# Designing a minibinder against a DUF3850 domain

An exposed β-strand poses a mixed chemical problem: its backbone offers hydrogen bonds, while its side chains put greasy and charged groups close together. A binder has to accommodate all of them. The target here is a DUF3850 domain-containing protein from Planctomycetota, and the 88-residue starting binder meets it mainly with its first helix and second strand.

Target: MTYEEIFEYVDAEPFRPFRIQMVSGRTFDIRHPENIRVGEHAVVVFEYQSDNDRVFERFKMLGLSLIETIEHIDSPMAQN

Starting binder: MSEAEKLAEEYEFLREILREYVVRRFRRLGLPPGSAERAERLTDRMIELLKRRDFERLKRLVREALMVEVDVEGDPNDPVDFTIRFRV

A model of the two together, with the target as the first chain:
């Protein structure tokens, strides 16, 4: 995958949730544009959460060459 | 582009992400406005320890400087495969 290909998913208006599938078979679901940062050679996928005065911030650096596919995962009523 | 140049750019990208976290954490701790240079130095130390894969020293540095626990998982066969978690 190239930077430009991934950036189109991240920068889309309206944003549509998408799934990154790695060549290893691992997947990462991106439901908000704030959950991903795209660089020239890698992306960082991260999670923000807060519970009981604790703030978790997790991120995973993924090499662009290791991404096999990206596909939209939104459906009109996915949360129902 | 060479693999070494690609790796350096990947660490620079990670550095910017970590710097943003460090700045946010300093603000939550109520640190004075002049802490930007301290954030730069801390971030540089964190990147150095990640490059060496010295996660034990990284955990101690982060606990002392930011008052959070950090867990780091890396693949020794993939220098760009880090999972980094911060817990208050």
């Amino acid at each position: 995958m190239t930077y430009e290909e991934i950036f189109e998913y991240v920068d889309a208006e309206p944003f549509r949730p998408f799934r990154i599938q790695m060549v290893s078979g691992r997947t990462f679901d991106i439901r908000h544009p704030e959950n991903i940062r795209v660089g020239e050679h890698a992306v960082v996928v991260f999670e923000y959460q807060s519970d009981n005065d604790r703030v978790f911030e997790r991120f995973k650096m993924l090499g662009l060459s290791l991404i096999e596919t990206i596909e939209h995962i939104d459906s009109p009523m996915a949360q129902n | 582009m060479s693999e070494a140049e690609k790796l350096a750019e990947e660490y620079e990208f990670l550095r910017e992400i970590l710097r943003e976290y460090v700045v946010r954490r300093f603000r939550r701790l109520g640190l004075p406005p002049g802490s930007a240079e301290r954030a730069e130095r801390l971030t540089d130390r964190m990147i150095e320890l990640l490059k060496r894969r010295d996660f034990e020293r990284l955990k101690r540095l982060v606990r002392e400087a930011l008052m959070v626990e950090v867990d780091v998982e890396g693949d020794p066969n993939d220098p760009v495969d880090f999972t980094i978690r911060f817990r208050v």

All structures and outcomes here come from computation, and none from experiment. Each trial mutates the best design so far and is compared with it.

## 1. p.Arg24Gly

Predicted affinity is essentially unchanged. Arg24, in the binder's first helix, forms a salt bridge with target Glu57. Glycine makes no steady contact, and binder Tyr21 also stops packing on Glu57. This charge pair seems dispensable, perhaps because water solvates both partners well. The starting design stays.

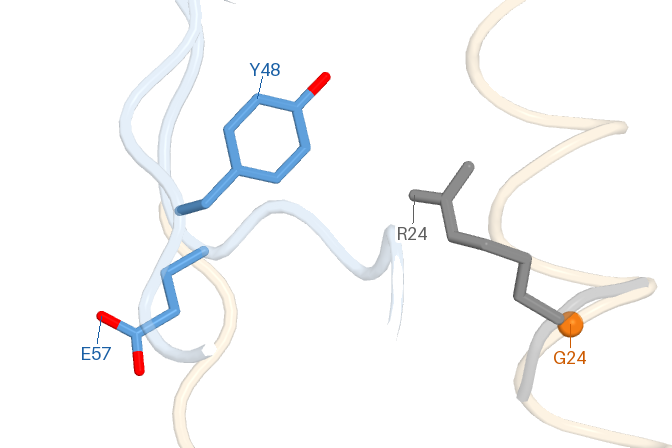
Binder p.Arg24Gly near target Tyr48 and Glu57, with the old side chain in gray, the new in orange and target residues in blue. Each close-up shows one of several predicted models, with close polar atoms joined by dashes; a bond that most other predictions lack is treated as absent in the text.

## 2. p.Phe86Tyr

Predicted affinity falls. Phe86, on the binder's second strand, pairs its backbone with target Glu57 and rests its ring on target Phe59. With tyrosine, the model finds no convincing bound arrangement. The added hydroxyl may be hard to accommodate, but there are no reliable contacts to confirm that. Phe86 is retained.

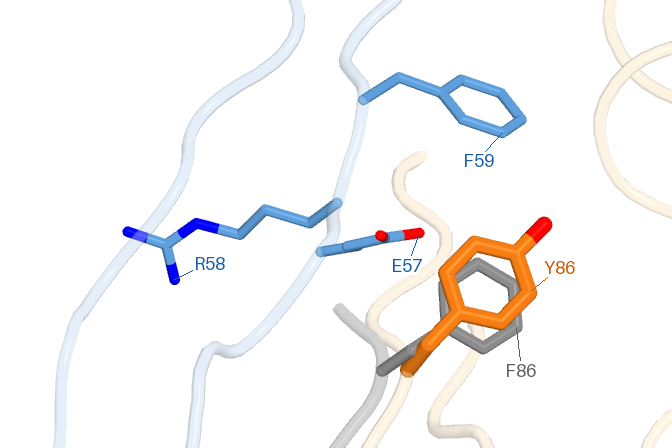
Binder p.Phe86Tyr beside target Glu57, Arg58 and Phe59.

## 3. p.Glu10Gln

Here predicted affinity rises. Glu10, in the binder's first helix, packs against target His41 and Met61. Glutamine keeps that packing and adds a hydrogen bond to the His41 backbone. The gain could come from this bond or from removing a charge beside a nonpolar methionine. Gln10 joins the best design so far.

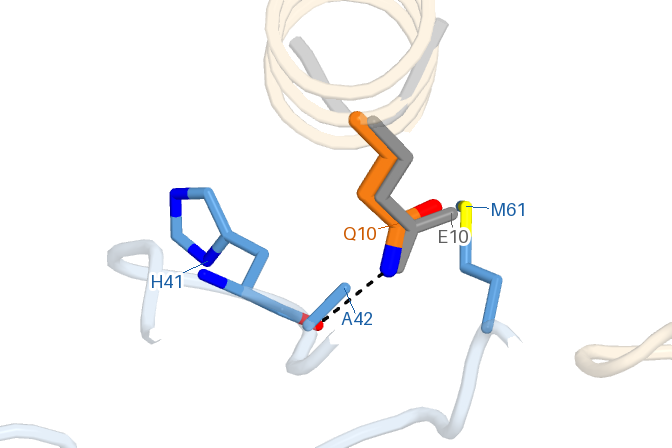
Binder p.Glu10Gln with target His41, Ala42 and Met61.

## 4. p.Lys6Ala and p.Asp81Tyr

The pair lowers predicted affinity. In the binder's first helix, Ala6 packs on target His41 as lysine did. On its second strand, Asp81 only grazes target Met61 and Leu62, whereas tyrosine packs against them. Meanwhile, binder Gln10 loses its hydrogen bond to His41. Extra packing does not guarantee a gain, though the loss cannot be assigned to either mutation. Both are dropped.

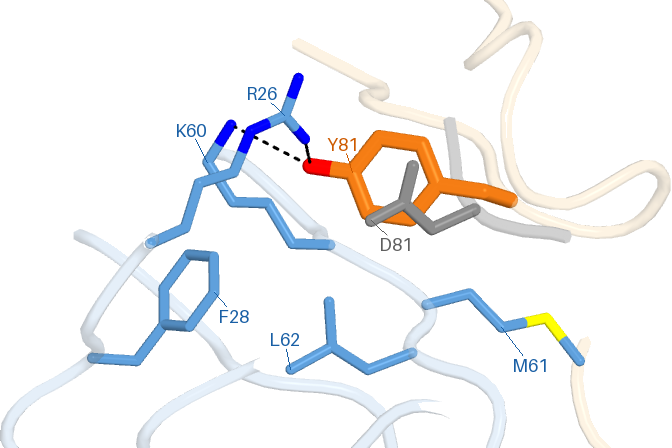
Binder p.Asp81Tyr with target Arg26, Phe28, Lys60, Met61 and Leu62.

## 5. p.Glu16Asp

Predicted affinity holds level. Position 16 is in the binder's first helix, and neither acid touches the target consistently, so shortening the side chain plausibly costs little. Elsewhere, binder Arg87 comes near the like charge of target Arg54, with no evident penalty. Glu16 stays.

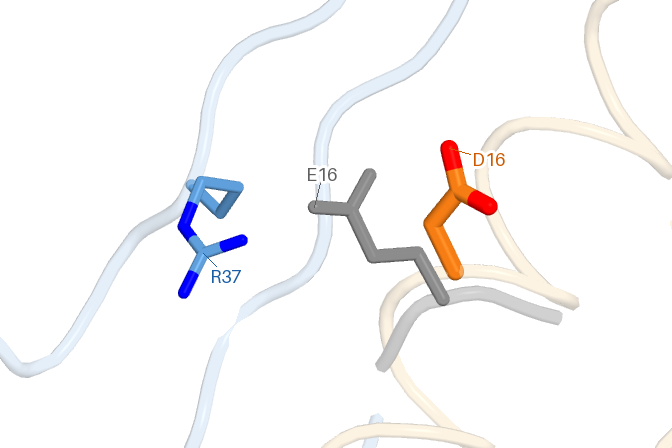
Binder p.Glu16Asp near target Arg37.

## 6. p.Phe13His

Predicted affinity falls sharply. Phe13 projects from the binder's first helix onto a patch formed by target Arg37, Val38, Gly39, Ala42, Val43 and Val44. The histidine variant has no dependable docked structure. A smaller, polar ring is probably a poor cover for this largely nonpolar surface. The mutation is discarded.

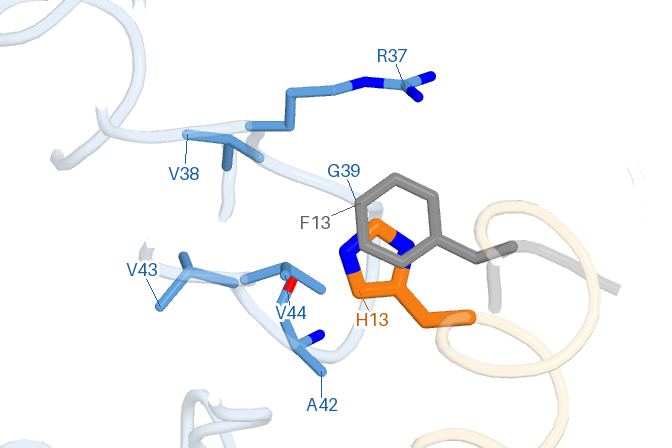
Binder p.Phe13His at target Arg37, Val38, Gly39 and Ala42 to Val44.

## 7. p.Glu16Gln

Removing the charge leaves predicted affinity about where it was. Like glutamate, glutamine at this binder helix position has no lasting target contact. Nearby packing reshuffles: binder Leu14 gains contact with target Phe59 as binder Ile17 loses it, and binder Val80 reaches target Met61. The best design so far is unchanged.

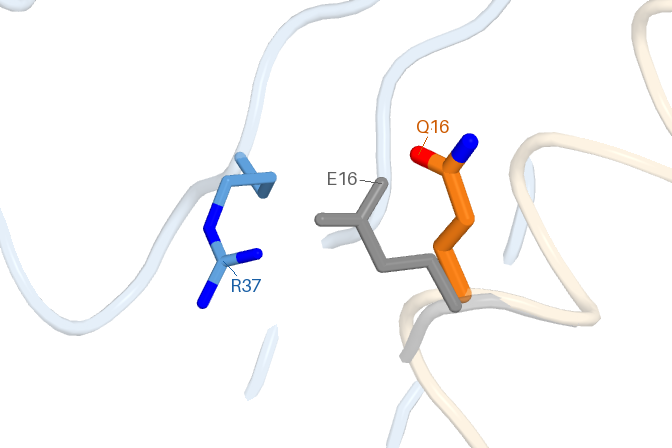
Binder p.Glu16Gln near target Arg37.

## 8. p.Phe86Thr

There is no appreciable change in predicted affinity. Threonine gives up the binder strand's ring contact with target Phe59, but keeps the backbone pairing with target Glu57 and adds a side-chain hydrogen bond to that residue's backbone. Binder Val80 also packs on target Met61. The new contacts may offset the lost ring, so an aromatic residue appears not to be essential here. Phe86 remains.

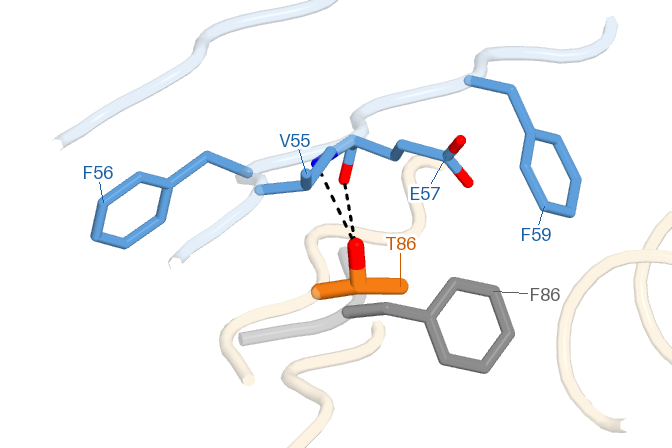
Binder p.Phe86Thr with target Val55, Phe56, Glu57 and Phe59.

## 9. p.Gln10Ile

Isoleucine raises predicted affinity. It gives up the hydrogen bond from this binder helix position to the target His41 backbone, while still packing on His41 and Met61. Binder Phe13 and Phe82 now also pack on target Met61, and binder Val80 forms a backbone hydrogen bond with target Gly63.

Going from glutamate to glutamine to isoleucine, the likely common thread is that this spot prefers an uncharged side chain, with nonpolar packing worth more than the hydrogen bond. Ile10 is carried forward.

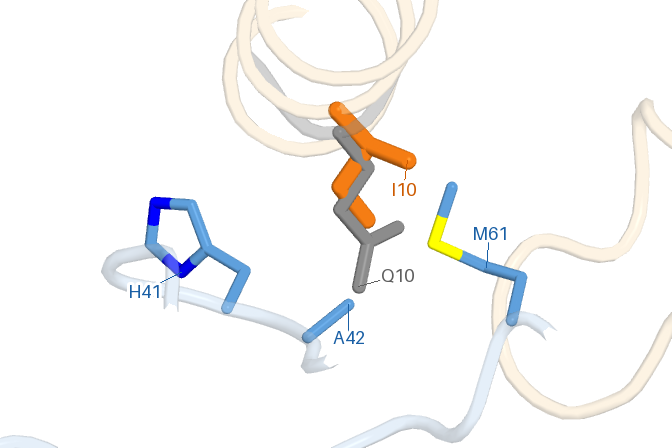
Binder p.Gln10Ile with target His41, Ala42 and Met61.

## 10. p.Phe86Val

With valine, predicted affinity falls. This binder strand position swaps its backbone partner from target Glu57 to Phe56, and packs on Val55 and Phe56 instead of Phe59. Binder Leu14 and Ile84 gain contact with target Phe59, and binder Arg25 forms a salt bridge with target Asp53. However, the binder loses its Phe13 contact with target Met61, its Tyr21 contact with Phe59 and its Val80 bond to Gly63.

The strand pairing seems to slip. Valine resembles threonine in shape but has no hydroxyl to hold the Glu57 backbone, which may explain the difference, although the two were tested with different residues at position 10. Valine is not kept.

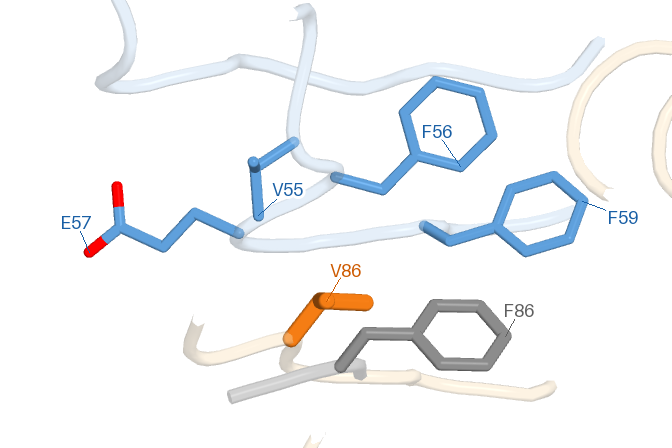
Binder p.Phe86Val with target Val55, Phe56, Glu57 and Phe59.

## 11. p.Glu9Met

The result is a draw in predicted affinity. Glu9, in the binder's first helix, packs on and hydrogen-bonds to target His41, but lies near the like charge of target Glu40. Methionine packs on both, removing the repulsion and the hydrogen bond together. These effects may cancel. Glu9 stays.

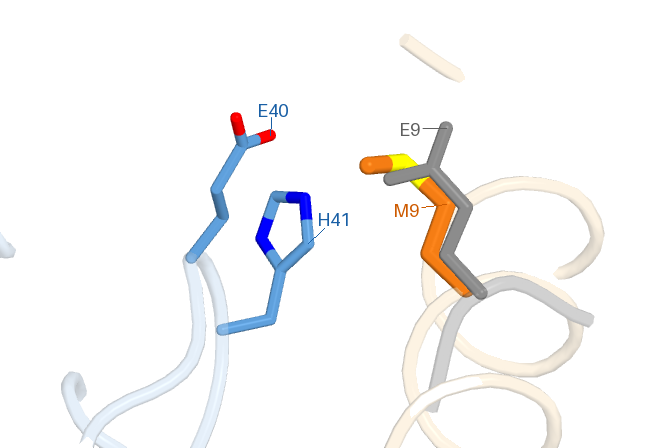
Binder p.Glu9Met with target Glu40 and His41.

## 12. p.Pro79Glu and p.Arg85Val

Together, these mutations raise predicted affinity. In the binder loop before the second strand, Pro79 only brushes target Met61 and Gly63, while glutamate packs on target Leu66. On the strand itself, Arg85 lies against target Arg58, putting positive charges together. Valine keeps that packing without the repulsion, and its branched shape suits a β-strand. Binder Ile10 also gains contact with target Ala42.

Either mutation could account for the gain, since neither is tested alone. Both enter the best design so far.

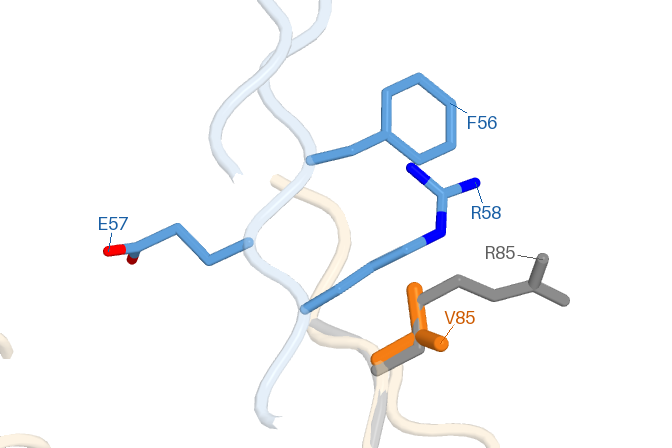
Binder p.Arg85Val with target Phe56, Glu57 and Arg58.

## 13. p.Asp81Ser and p.Phe82Met

Predicted affinity hardly moves. On the binder's second strand, Asp81 now has a salt bridge with target Arg26, and serine trades it for glancing contacts with target Met61, Gly63 and Leu66. Met82 preserves phenylalanine's backbone bond and packing with target Met61. Binder Val80 loses its bond to target Gly63, and binder Thr83 leaves target Arg58. The contacts do not show why these losses are tolerated. Neither mutation is adopted.

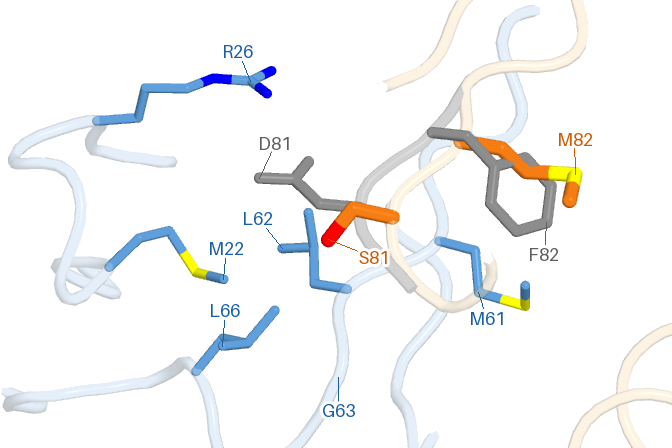
Binder p.Phe82Met and p.Asp81Ser with target Met22, Arg26, Met61, Leu62, Gly63 and Leu66.

## 14. p.Lys6Thr and p.Thr83Met

This combination brings a large fall in predicted affinity. In the binder's first helix, Thr6 packs on target His41, which Lys6 only skims in the best design so far. On the strand, Met83 packs on target Arg58 and Lys60 just as threonine does, and binder Ile10 loses contact with target Ala42.

Such small contact changes do not explain so large a fall. Threonine generally favors strands over helices, so either swap might strain the binder, but that is conjecture. Both are rejected.

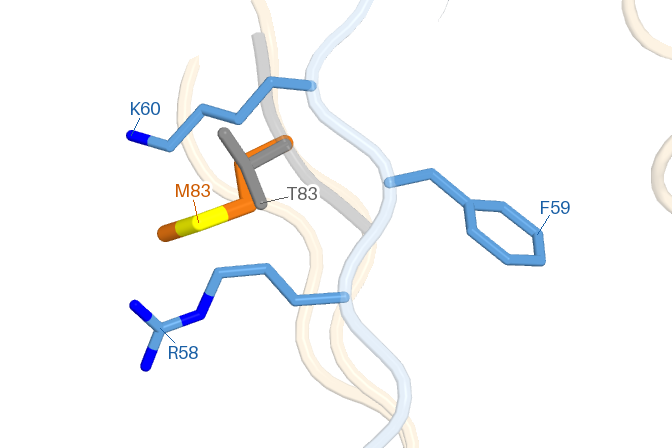
Binder p.Thr83Met with target Arg58, Phe59 and Lys60.

## 15. p.Phe13Leu

Predicted affinity falls with leucine. From the binder's first helix it still reaches target Arg37 and Val44, but leaves Val38, Gly39, Ala42 and Val43, which phenylalanine also covers. Taken with the histidine result, this suggests that the patch needs a side chain that is both nonpolar and broad. Phe13 is kept.

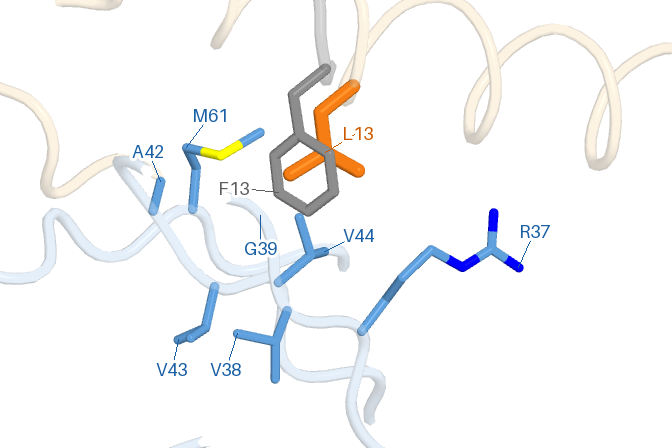
Binder p.Phe13Leu at target Arg37, Val38, Gly39, Ala42 to Val44 and Met61.

## 16. p.Ile10Val and p.Leu14Asn

Predicted affinity falls steeply. These positions lie a turn apart in the binder's first helix, where Ile10 packs on target His41, Ala42 and Met61, and Leu14 also packs on Met61. The variant cannot be placed on the target with confidence. Shrinking one side chain and making the other polar probably undoes the nonpolar cluster around Met61, though their separate effects are unknown. Neither is retained.

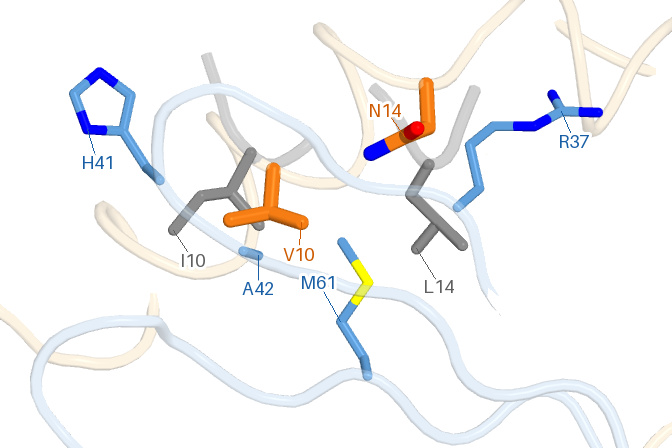
Binder p.Ile10Val and p.Leu14Asn, overlaid on the earlier design's pose, with target Arg37, His41, Ala42 and Met61.

## What this target wants from a binder

The best design overall comes from trial 12 and carries p.Glu10Ile, p.Pro79Glu and p.Arg85Val relative to the start. Its predicted affinity is far higher, and its interface is modelled with confidence.

Final binder: MSEAEKLAEIYEFLREILREYVVRRFRRLGLPPGSAERAERLTDRMIELLKRRDFERLKRLVREALMVEVDVEGDPNDEVDFTIVFRV

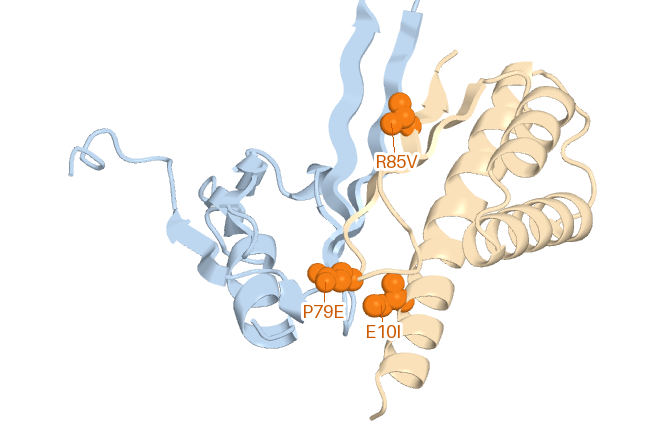
The final complex, with the target in pale blue, the binder in pale orange and side chains that differ from the start as orange spheres.

The predictions favor a nonpolar helix face next to a paired strand. On the binder helix, position 13 does best with phenylalanine spread over the target patch from Arg37 to Val44. Position 10 does best with isoleucine against target His41, Ala42 and Met61. Binder Leu14 also covers Met61, while Ile17, Leu18 and Tyr21, which were never varied, pack on target Phe59.

In the final model, binder residues 80, 82, 84, 86 and 88 pair their backbones with target Gly63, Met61, Phe59, Glu57 and Val55, respectively. Position 86 accepts phenylalanine or threonine, both of which preserve the Glu57 pairing, and fares worse with tyrosine or valine. Neutral Val85 opposite target Arg58 and Glu79 against target Leu66 are favored as a pair. Binder positions 9, 16 and 24 tolerate the changes tried.

The predictions argue against smaller or polar replacements for binder Phe13, a negative charge at position 10, and weakening the cover that positions 10 and 14 give target Met61. Both mutation pairs involving binder Lys6 also fare worse, for reasons that remain unresolved.